An arginine standing on a β-strand is the landmark of this site, flanked by hydrophobic side chains and by loops that carry more positive charge. The target is an Arm DNA-binding domain-containing protein from Prevotella, possibly just one domain of it, and the binder is an 82-residue helical minibinder. All structures here are computer models, and every effect on binding is predicted from their interfaces, not measured.

Target sequence: MEKEKMKVLLYLKKSDLDKSGKAPIMGRITIGRSIAQFSCKLSCNPDLWNPRESRMDGKSREAVEINGRLENLLLSIQSAYQSLIAKGCLFDATEVKEQFQGSVQARCM

Starting binder sequence: SKREATRSILRKTEAVLRSAKNGGNVDYIQDAINDALMEMSKNGLTEIVPELLEIVDKYVRDREVHIIVLEMMKDYLERELQ

A model of the two together, with the target as the first chain:
Amino acid sequence: MEKEKMKVLLYLKKSDLDKSGKAPIMGRITIGRSIAQFSCKLSCNPDLWNPRESRMDGKSREAVEINGRLENLLLSIQSAYQSLIAKGCLFDATEVKEQFQGSVQARCM
Amino acid sequence: SKREATRSILRKTEAVLRSAKNGGNVDYIQDAINDALMEMSKNGLTEIVPELLEIVDKYVRDREVHIIVLEMMKDYLERELQ
């Protein structure tokens, strides 16, 4: 129960296109029934997003930069998750989000 | 209050369901379902949320799946108001 596996999904919010036609890249962390959503603060042309791979297709400078930043973000989320496990207390998806975002209160319960 | 949030989410769910049945854009329906499920989670209506999110994430752009998920959300929210 306390050690339910964390799932992370990166996806586009295609209803929120900006003026250049790009959709924001969002993230969702799920641990059991706990869910936390956040903006990756990146945008991608919907035609170039690969939902199965959670990355931008192609080898353009933009694709390389976005995919690198997404990989760094995923590593930060995993690091936050492992840090909370090491503390040995109960935590949920919101606490993982707050931990990797550097929020003041990443308190376990 | 949780009851007021439940009524609001139910109205949104019903509107999205009508859009899905009337040929609405499947990408916008996908996002609306995600938004409604997240709103349910924020308001303590958590029981069905992870399972329905996984279904919608797996069957992207599938109108029949969207309608099934929206009907399940509607039924759940109606029971919560009883």

The landmark is target R28. Binder helix 2 runs from the target's K13–S15 loop across the strands, while helix 3 meets target K7, L9, R33 and I35. Both helices reach R28. Each round edits the best design so far, called the template, and is judged against it.

## Round 1: T46S

Binder T46, in helix 3, rests against target R33. With serine there, predicted affinity is essentially unchanged, and the template stays. Serine keeps the hydroxyl, lacks the methyl and only grazes R33, so that methyl probably contributes little.

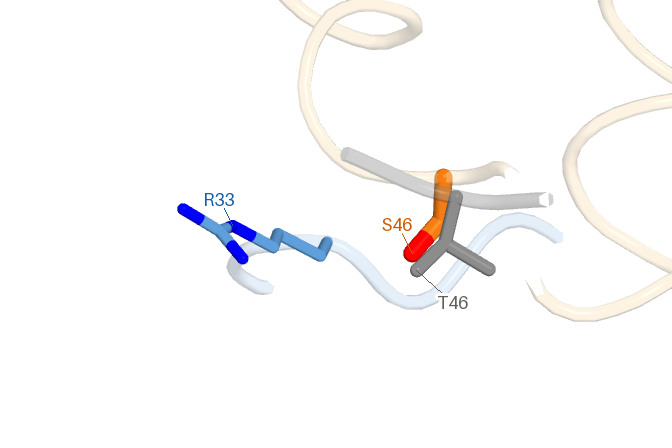
Binder edit T46S beside target R33, with the old side chain in gray, the new one in orange and target residues in blue. In every panel, a dashed line is a polar contact in that particular model; the discussion ignores those that don't recur across predictions.

## Round 2: D31T

Binder D31, in helix 2, nestles against target K13 and S15, hydrogen bonding to the backbone of K14 and S15 and to the S15 side chain. Threonine is predicted to be severely damaging, and is dropped. The variant cannot be placed reliably on the target. A carboxylate is well suited to accepting hydrogen bonds from a loop's backbone NH groups, a job that neutral, branched threonine probably cannot take over.

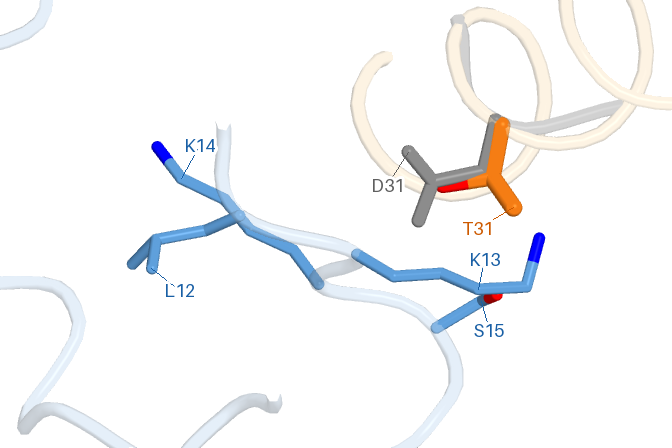
D31T, overlaid on the template's pose, with target L12, K13, K14 and S15.

## Round 3: V60I

V60 lies in a binder loop and has no consistent contact with the target. The isoleucine variant ranks better and becomes the template. Longer by one carbon, I60 reaches target P51. The likely benefit is a new hydrophobic contact with the proline ring at the edge of the interface.

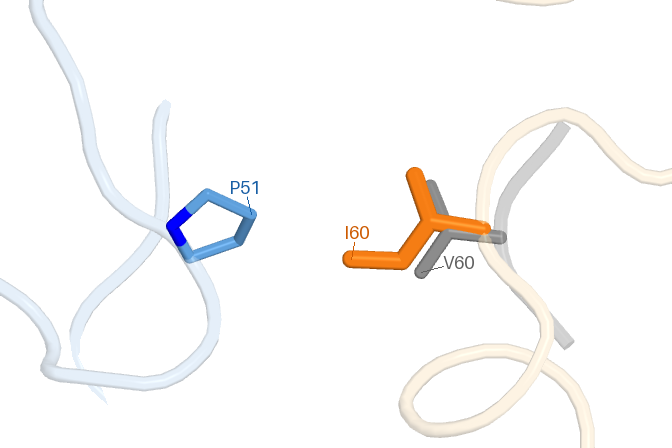
V60I near target P51.

## Round 4: M38I/L53Y

Binder M38, in helix 2, lies across target I35 and Q37, and L53, in helix 3, leans on target R28. Together the edits lower predicted affinity, so neither is kept. I38 holds Q37 but loses I35, while Y53 touches both R28 and I35. The shorter reach of isoleucine or a poorly accommodated tyrosine hydroxyl could be responsible; the pair does not tell us which.

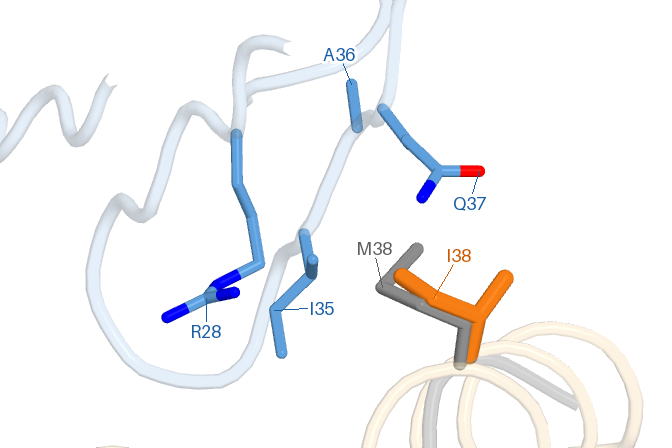
M38I in the M38I/L53Y variant, with target R28, I35, A36 and Q37.

## Round 5: N34Y/T46D

In the template, N34 of helix 2 hydrogen bonds to target R28, and T46 touches target R33. This combination is predicted to destabilize the complex greatly and is discarded. No trustworthy binding arrangement emerges. A bulky ring may not fit where the small amide sat, but the new aspartate could also be at fault.

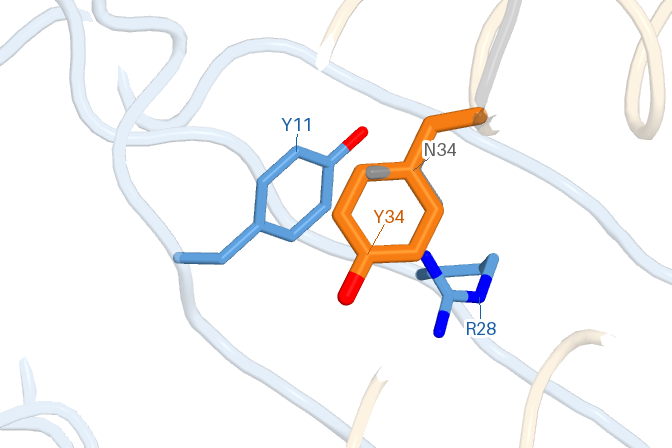
N34Y in the N34Y/T46D variant, overlaid on the template's pose, with target Y11 and R28.

## Round 6: E47M/E54D

Both positions are in binder helix 3, where E47 lies against target R33 and E54 forms a salt bridge with target K7. Predicted affinity is higher, and both edits enter the template.

M47 hydrogen bonds to R33 through backbone, and D54 keeps the K7 bridge. Elsewhere, binder D27 loses a salt bridge to target K14, and T46 slips away from R33. The helix may sit more favorably, or the shorter acid may hold K7 with less flexibility, but neither edit can be credited alone.

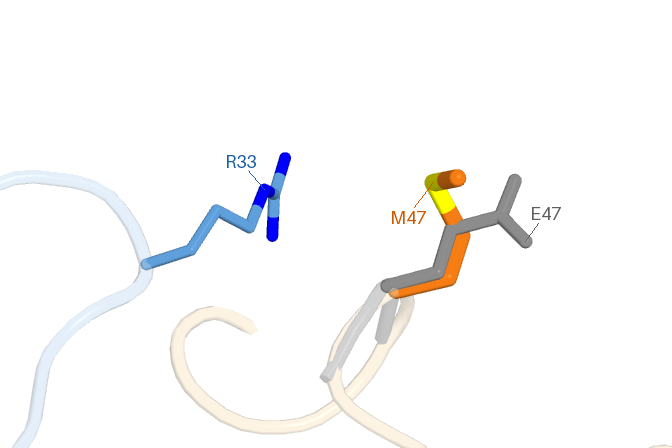
E47M in the E47M/E54D variant, beside target R33.

## Round 7: D31E

This edit lengthens the binder aspartate that hydrogen bonds to target K14 and S15, while keeping its charge. The variant ranks far worse and is set aside. E31 retains those hydrogen bonds and adds contact with K14, although the backbone bond between binder M47 and target R33 disappears. The local contacts do not explain so large a penalty. Perhaps fitting in the extra methylene displaces the binder.

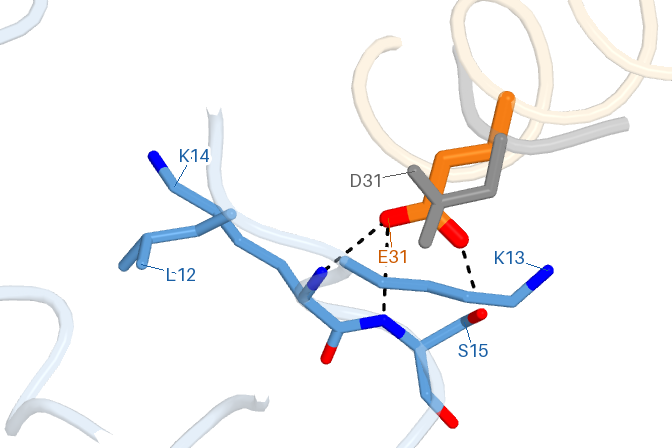
D31E with target L12, K13, K14 and S15.

## Round 8: L53F

Binder L53 touches target R28. Phenylalanine is predicted to stabilize the complex, and the template now carries it. F53 spans R28 and target I35, and the salt bridge from binder D27 to target K14 returns. A flat, nonpolar ring can lie along an arginine while meeting an isoleucine, so it probably fills this space better than leucine. Tyrosine reached the same residues in round 4, but its effect there cannot be separated from that of M38I.

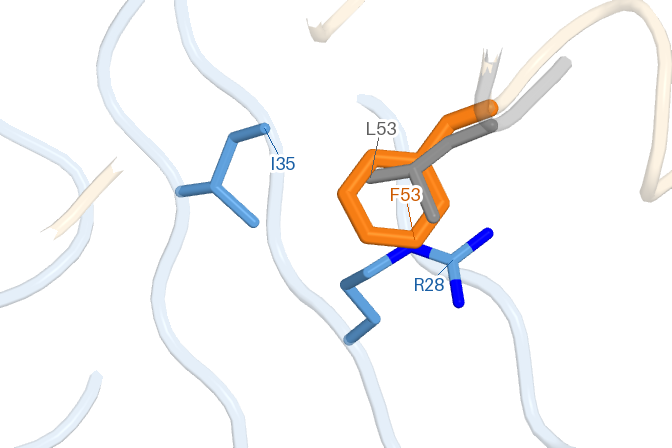
L53F with target R28 and I35.

## Round 9: F53W

Tryptophan puts a larger ring system in place of binder F53, which contacts target R28 and I35. Predicted affinity is lower, so phenylalanine stays. W53 touches the same residues and finds no new partner. The indole may simply be too large, or the wrong shape, for this space.

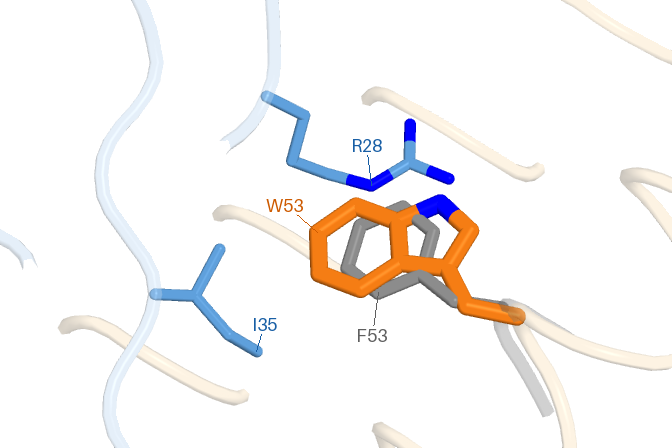
F53W with target R28 and I35.

## Round 10: N34Y/F53Q

Binder N34 now only brushes target Y11 and R28, while F53 lies against R28 and I35. The pair is predicted to be highly damaging, and the template stands. Y34 makes no firmer contact than asparagine did. Q53 keeps R28 but gives up I35, and a salt bridge between binder E51 and target R33 is lost. Removing the nonpolar ring is a plausible cause. However, N34Y also appeared in the much poorer variant of round 5, so it remains a suspect, though never tested alone.

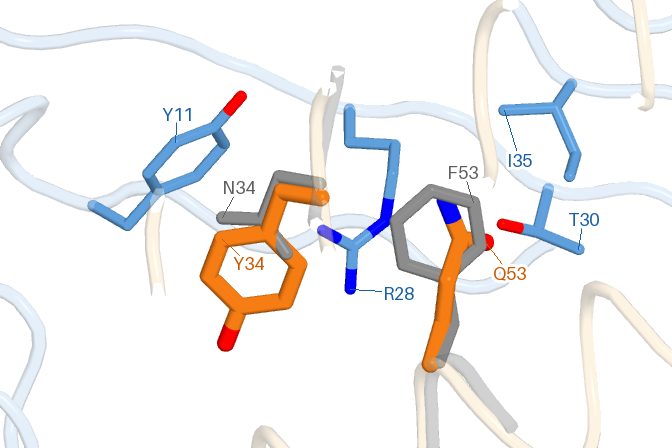
N34Y/F53Q with target Y11, R28, T30 and I35.

## Round 11: I60M

Binder I60 supplies the loop's contact with target P51. Methionine is predicted to be tolerated, with no clear gain, and isoleucine is retained. M60 also reaches the proline. Since valine fell short, what seems to matter is a hydrophobic side chain of sufficient length, branched or not.

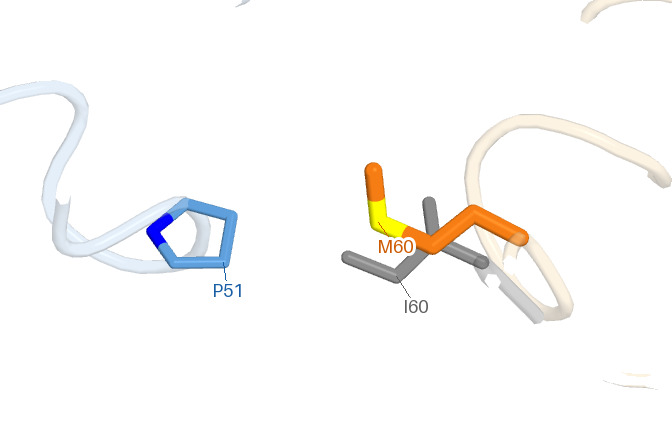
I60M near target P51.

## Round 12: D31E

Glutamate again replaces binder D31 at the target's K13–S15 loop, now in a template containing F53. Predicted affinity is much lower, and aspartate remains. As before, E31 keeps the hydrogen bonds and adds contact with K14, but this time nothing is lost elsewhere. The missing M47 bond in round 7 is therefore unlikely to be the whole explanation. The loop appears sensitive to side-chain length in a way that the contacts alone do not reveal.

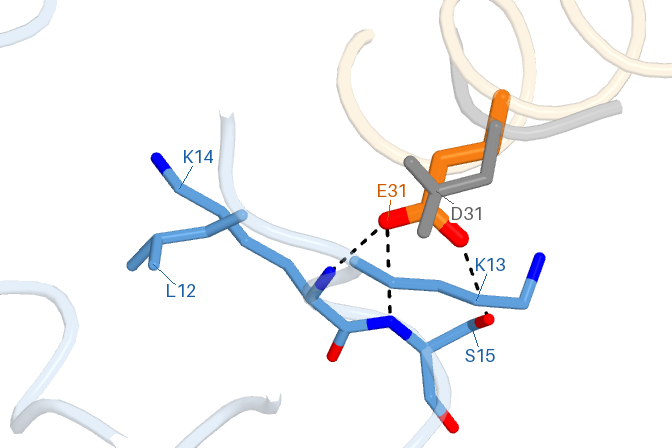
D31E in the F53 template, with target L12, K13, K14 and S15.

## Round 13: D57E

Binder D57, in helix 3, touches target L9 and forms a salt bridge with R28. The longer acid ranks worse and is not adopted. E57 keeps both contacts and even adds a bridge to target K7. An extra salt bridge need not help: K7 already pairs with binder D54, and a more flexible side chain shared between partners may engage R28 less well.

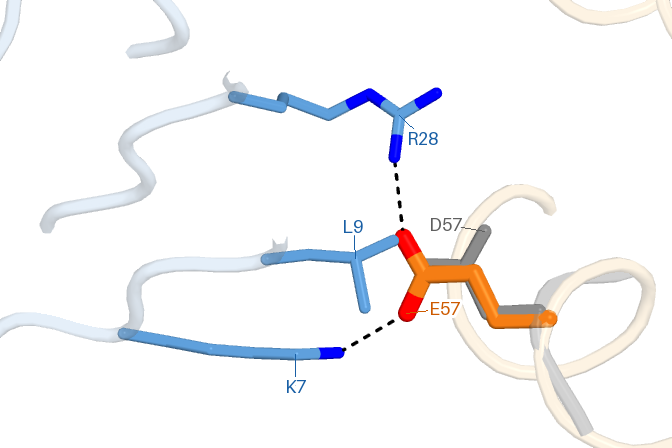
D57E with target K7, L9 and R28.

## Round 14: D27N

Binder D27, in helix 2, lies against target K14 and pairs with its charge. Asparagine is predicted to destabilize the complex, so the template keeps the acid. N27 still touches K14, but the salt bridge is gone. Because the two side chains are nearly the same shape, the lost charge is the likely cause.

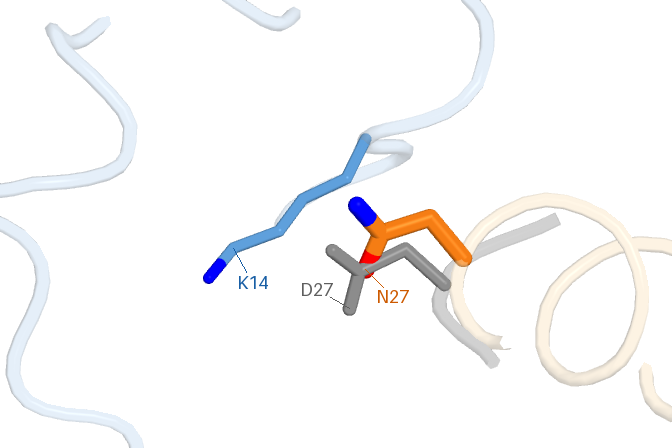
D27N beside target K14.

## Round 15: D31N

The same acid-to-amide edit is made at binder D31, whose carboxylate bonds to target K14 and S15. Predicted affinity falls steeply, and the edit is rejected. N31 hydrogen bonds to the backbone of L12, K14 and S15, but no longer to the S15 side chain. Binder N34 also gains hydrogen bonds to target Y11 and R28, evidently without compensating.

Compare the substitutions at this position. Glutamate keeps the charge, asparagine keeps the size and threonine keeps neither, and all rank far worse. The inference is that this loop needs both a negative charge and a short reach.

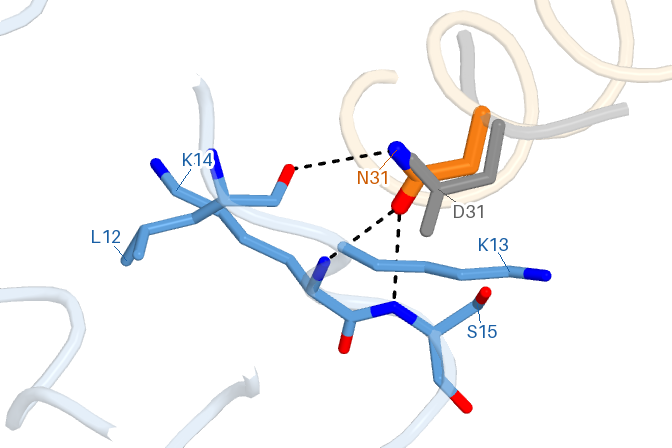
D31N with target L12, K13, K14 and S15.

## Round 16: T46S

In the current template, binder T46 makes only glancing contact with target R33. Serine ranks about level with it, and the template is unchanged. S46 is just as marginal a contact, which agrees with round 1 in suggesting that either small hydroxyl residue will do.

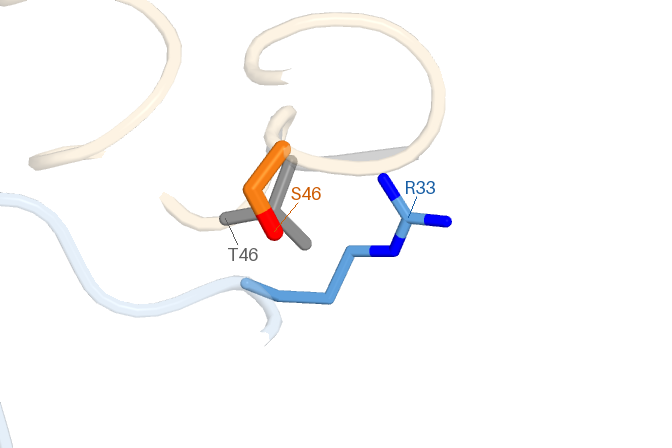
T46S in the current template, beside target R33.

## Round 17: E51W/D54W

These acids of binder helix 3 form salt bridges, E51 with target R33 and D54 with target K7. The double tryptophan variant is predicted to be strongly destabilizing and is not kept. Its position on the target is too uncertain to read contacts from. Lost charge pairing and added bulk are both plausible causes, and the share of each position is unknown.

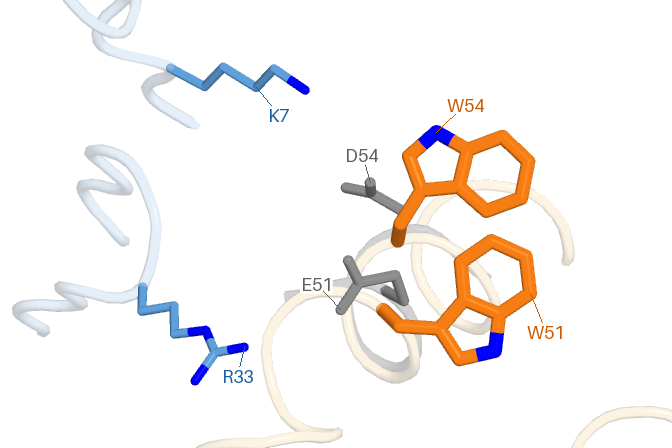
E51W/D54W with target K7 and R33.

## Round 18: S41T

Binder S41, in helix 2, lies just within reach of target R33 and I35. Threonine leaves predicted affinity about the same, so serine stays. T41 does settle against I35, presumably through its methyl, but the added contact seems too minor to matter.

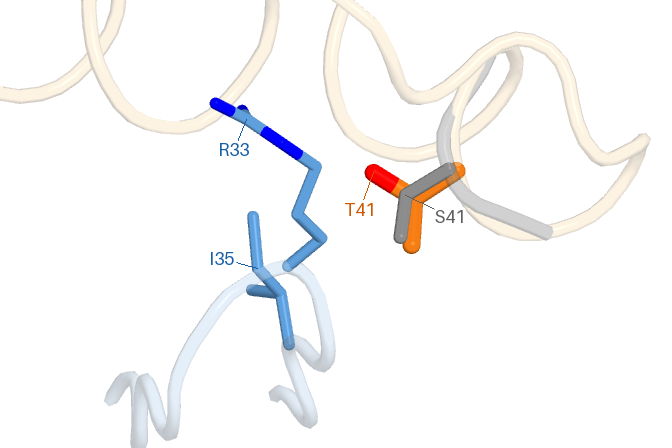
S41T with target R33 and I35.

## What the target wants

The best design is the template established in round 8, carrying E47M/L53F/E54D/V60I. It ranks far better than the start, and its interface is modelled with confidence.

Final binder sequence: SKREATRSILRKTEAVLRSAKNGGNVDYIQDAINDALMEMSKNGLTMIVPELFDIVDKYIRDREVHIIVLEMMKDYLERELQ

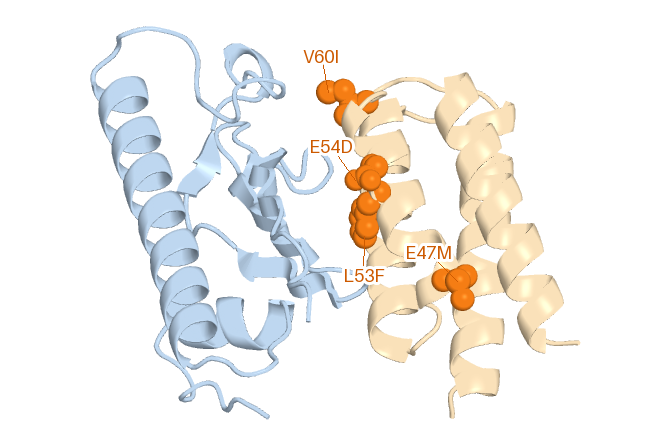
The whole final complex, with the target in pale blue, the binder in pale orange and side chains that differ from the start as orange spheres.

The predictions favor acids matched to this positively charged surface. The most demanding is binder D31, a short carboxylate against the backbone of target K14 and S15. Binder D27 is best left charged for K14, and D57 short for R28. Salt bridges from binder D35 to target K13, E51 to R33 and D54 to K7 complete the set, though their individual worth is untested.

Among the nonpolar contacts, the predictions favor phenylalanine at binder position 53, across target R28 and I35, and isoleucine or methionine at 60, reaching target P51. Binder M38 and V49 also cover I35, and M47 is supported only together with D54. Positions 41 and 46 accept serine or threonine.

The models argue against lengthening D31 or D57, neutralizing D27 or D31, enlarging F53 to tryptophan, or replacing E51 and D54 together with tryptophans. Tyrosine at 34 also warrants caution. On this target, predicted affinity appears to depend more on the right charge and reach than on extra contacts.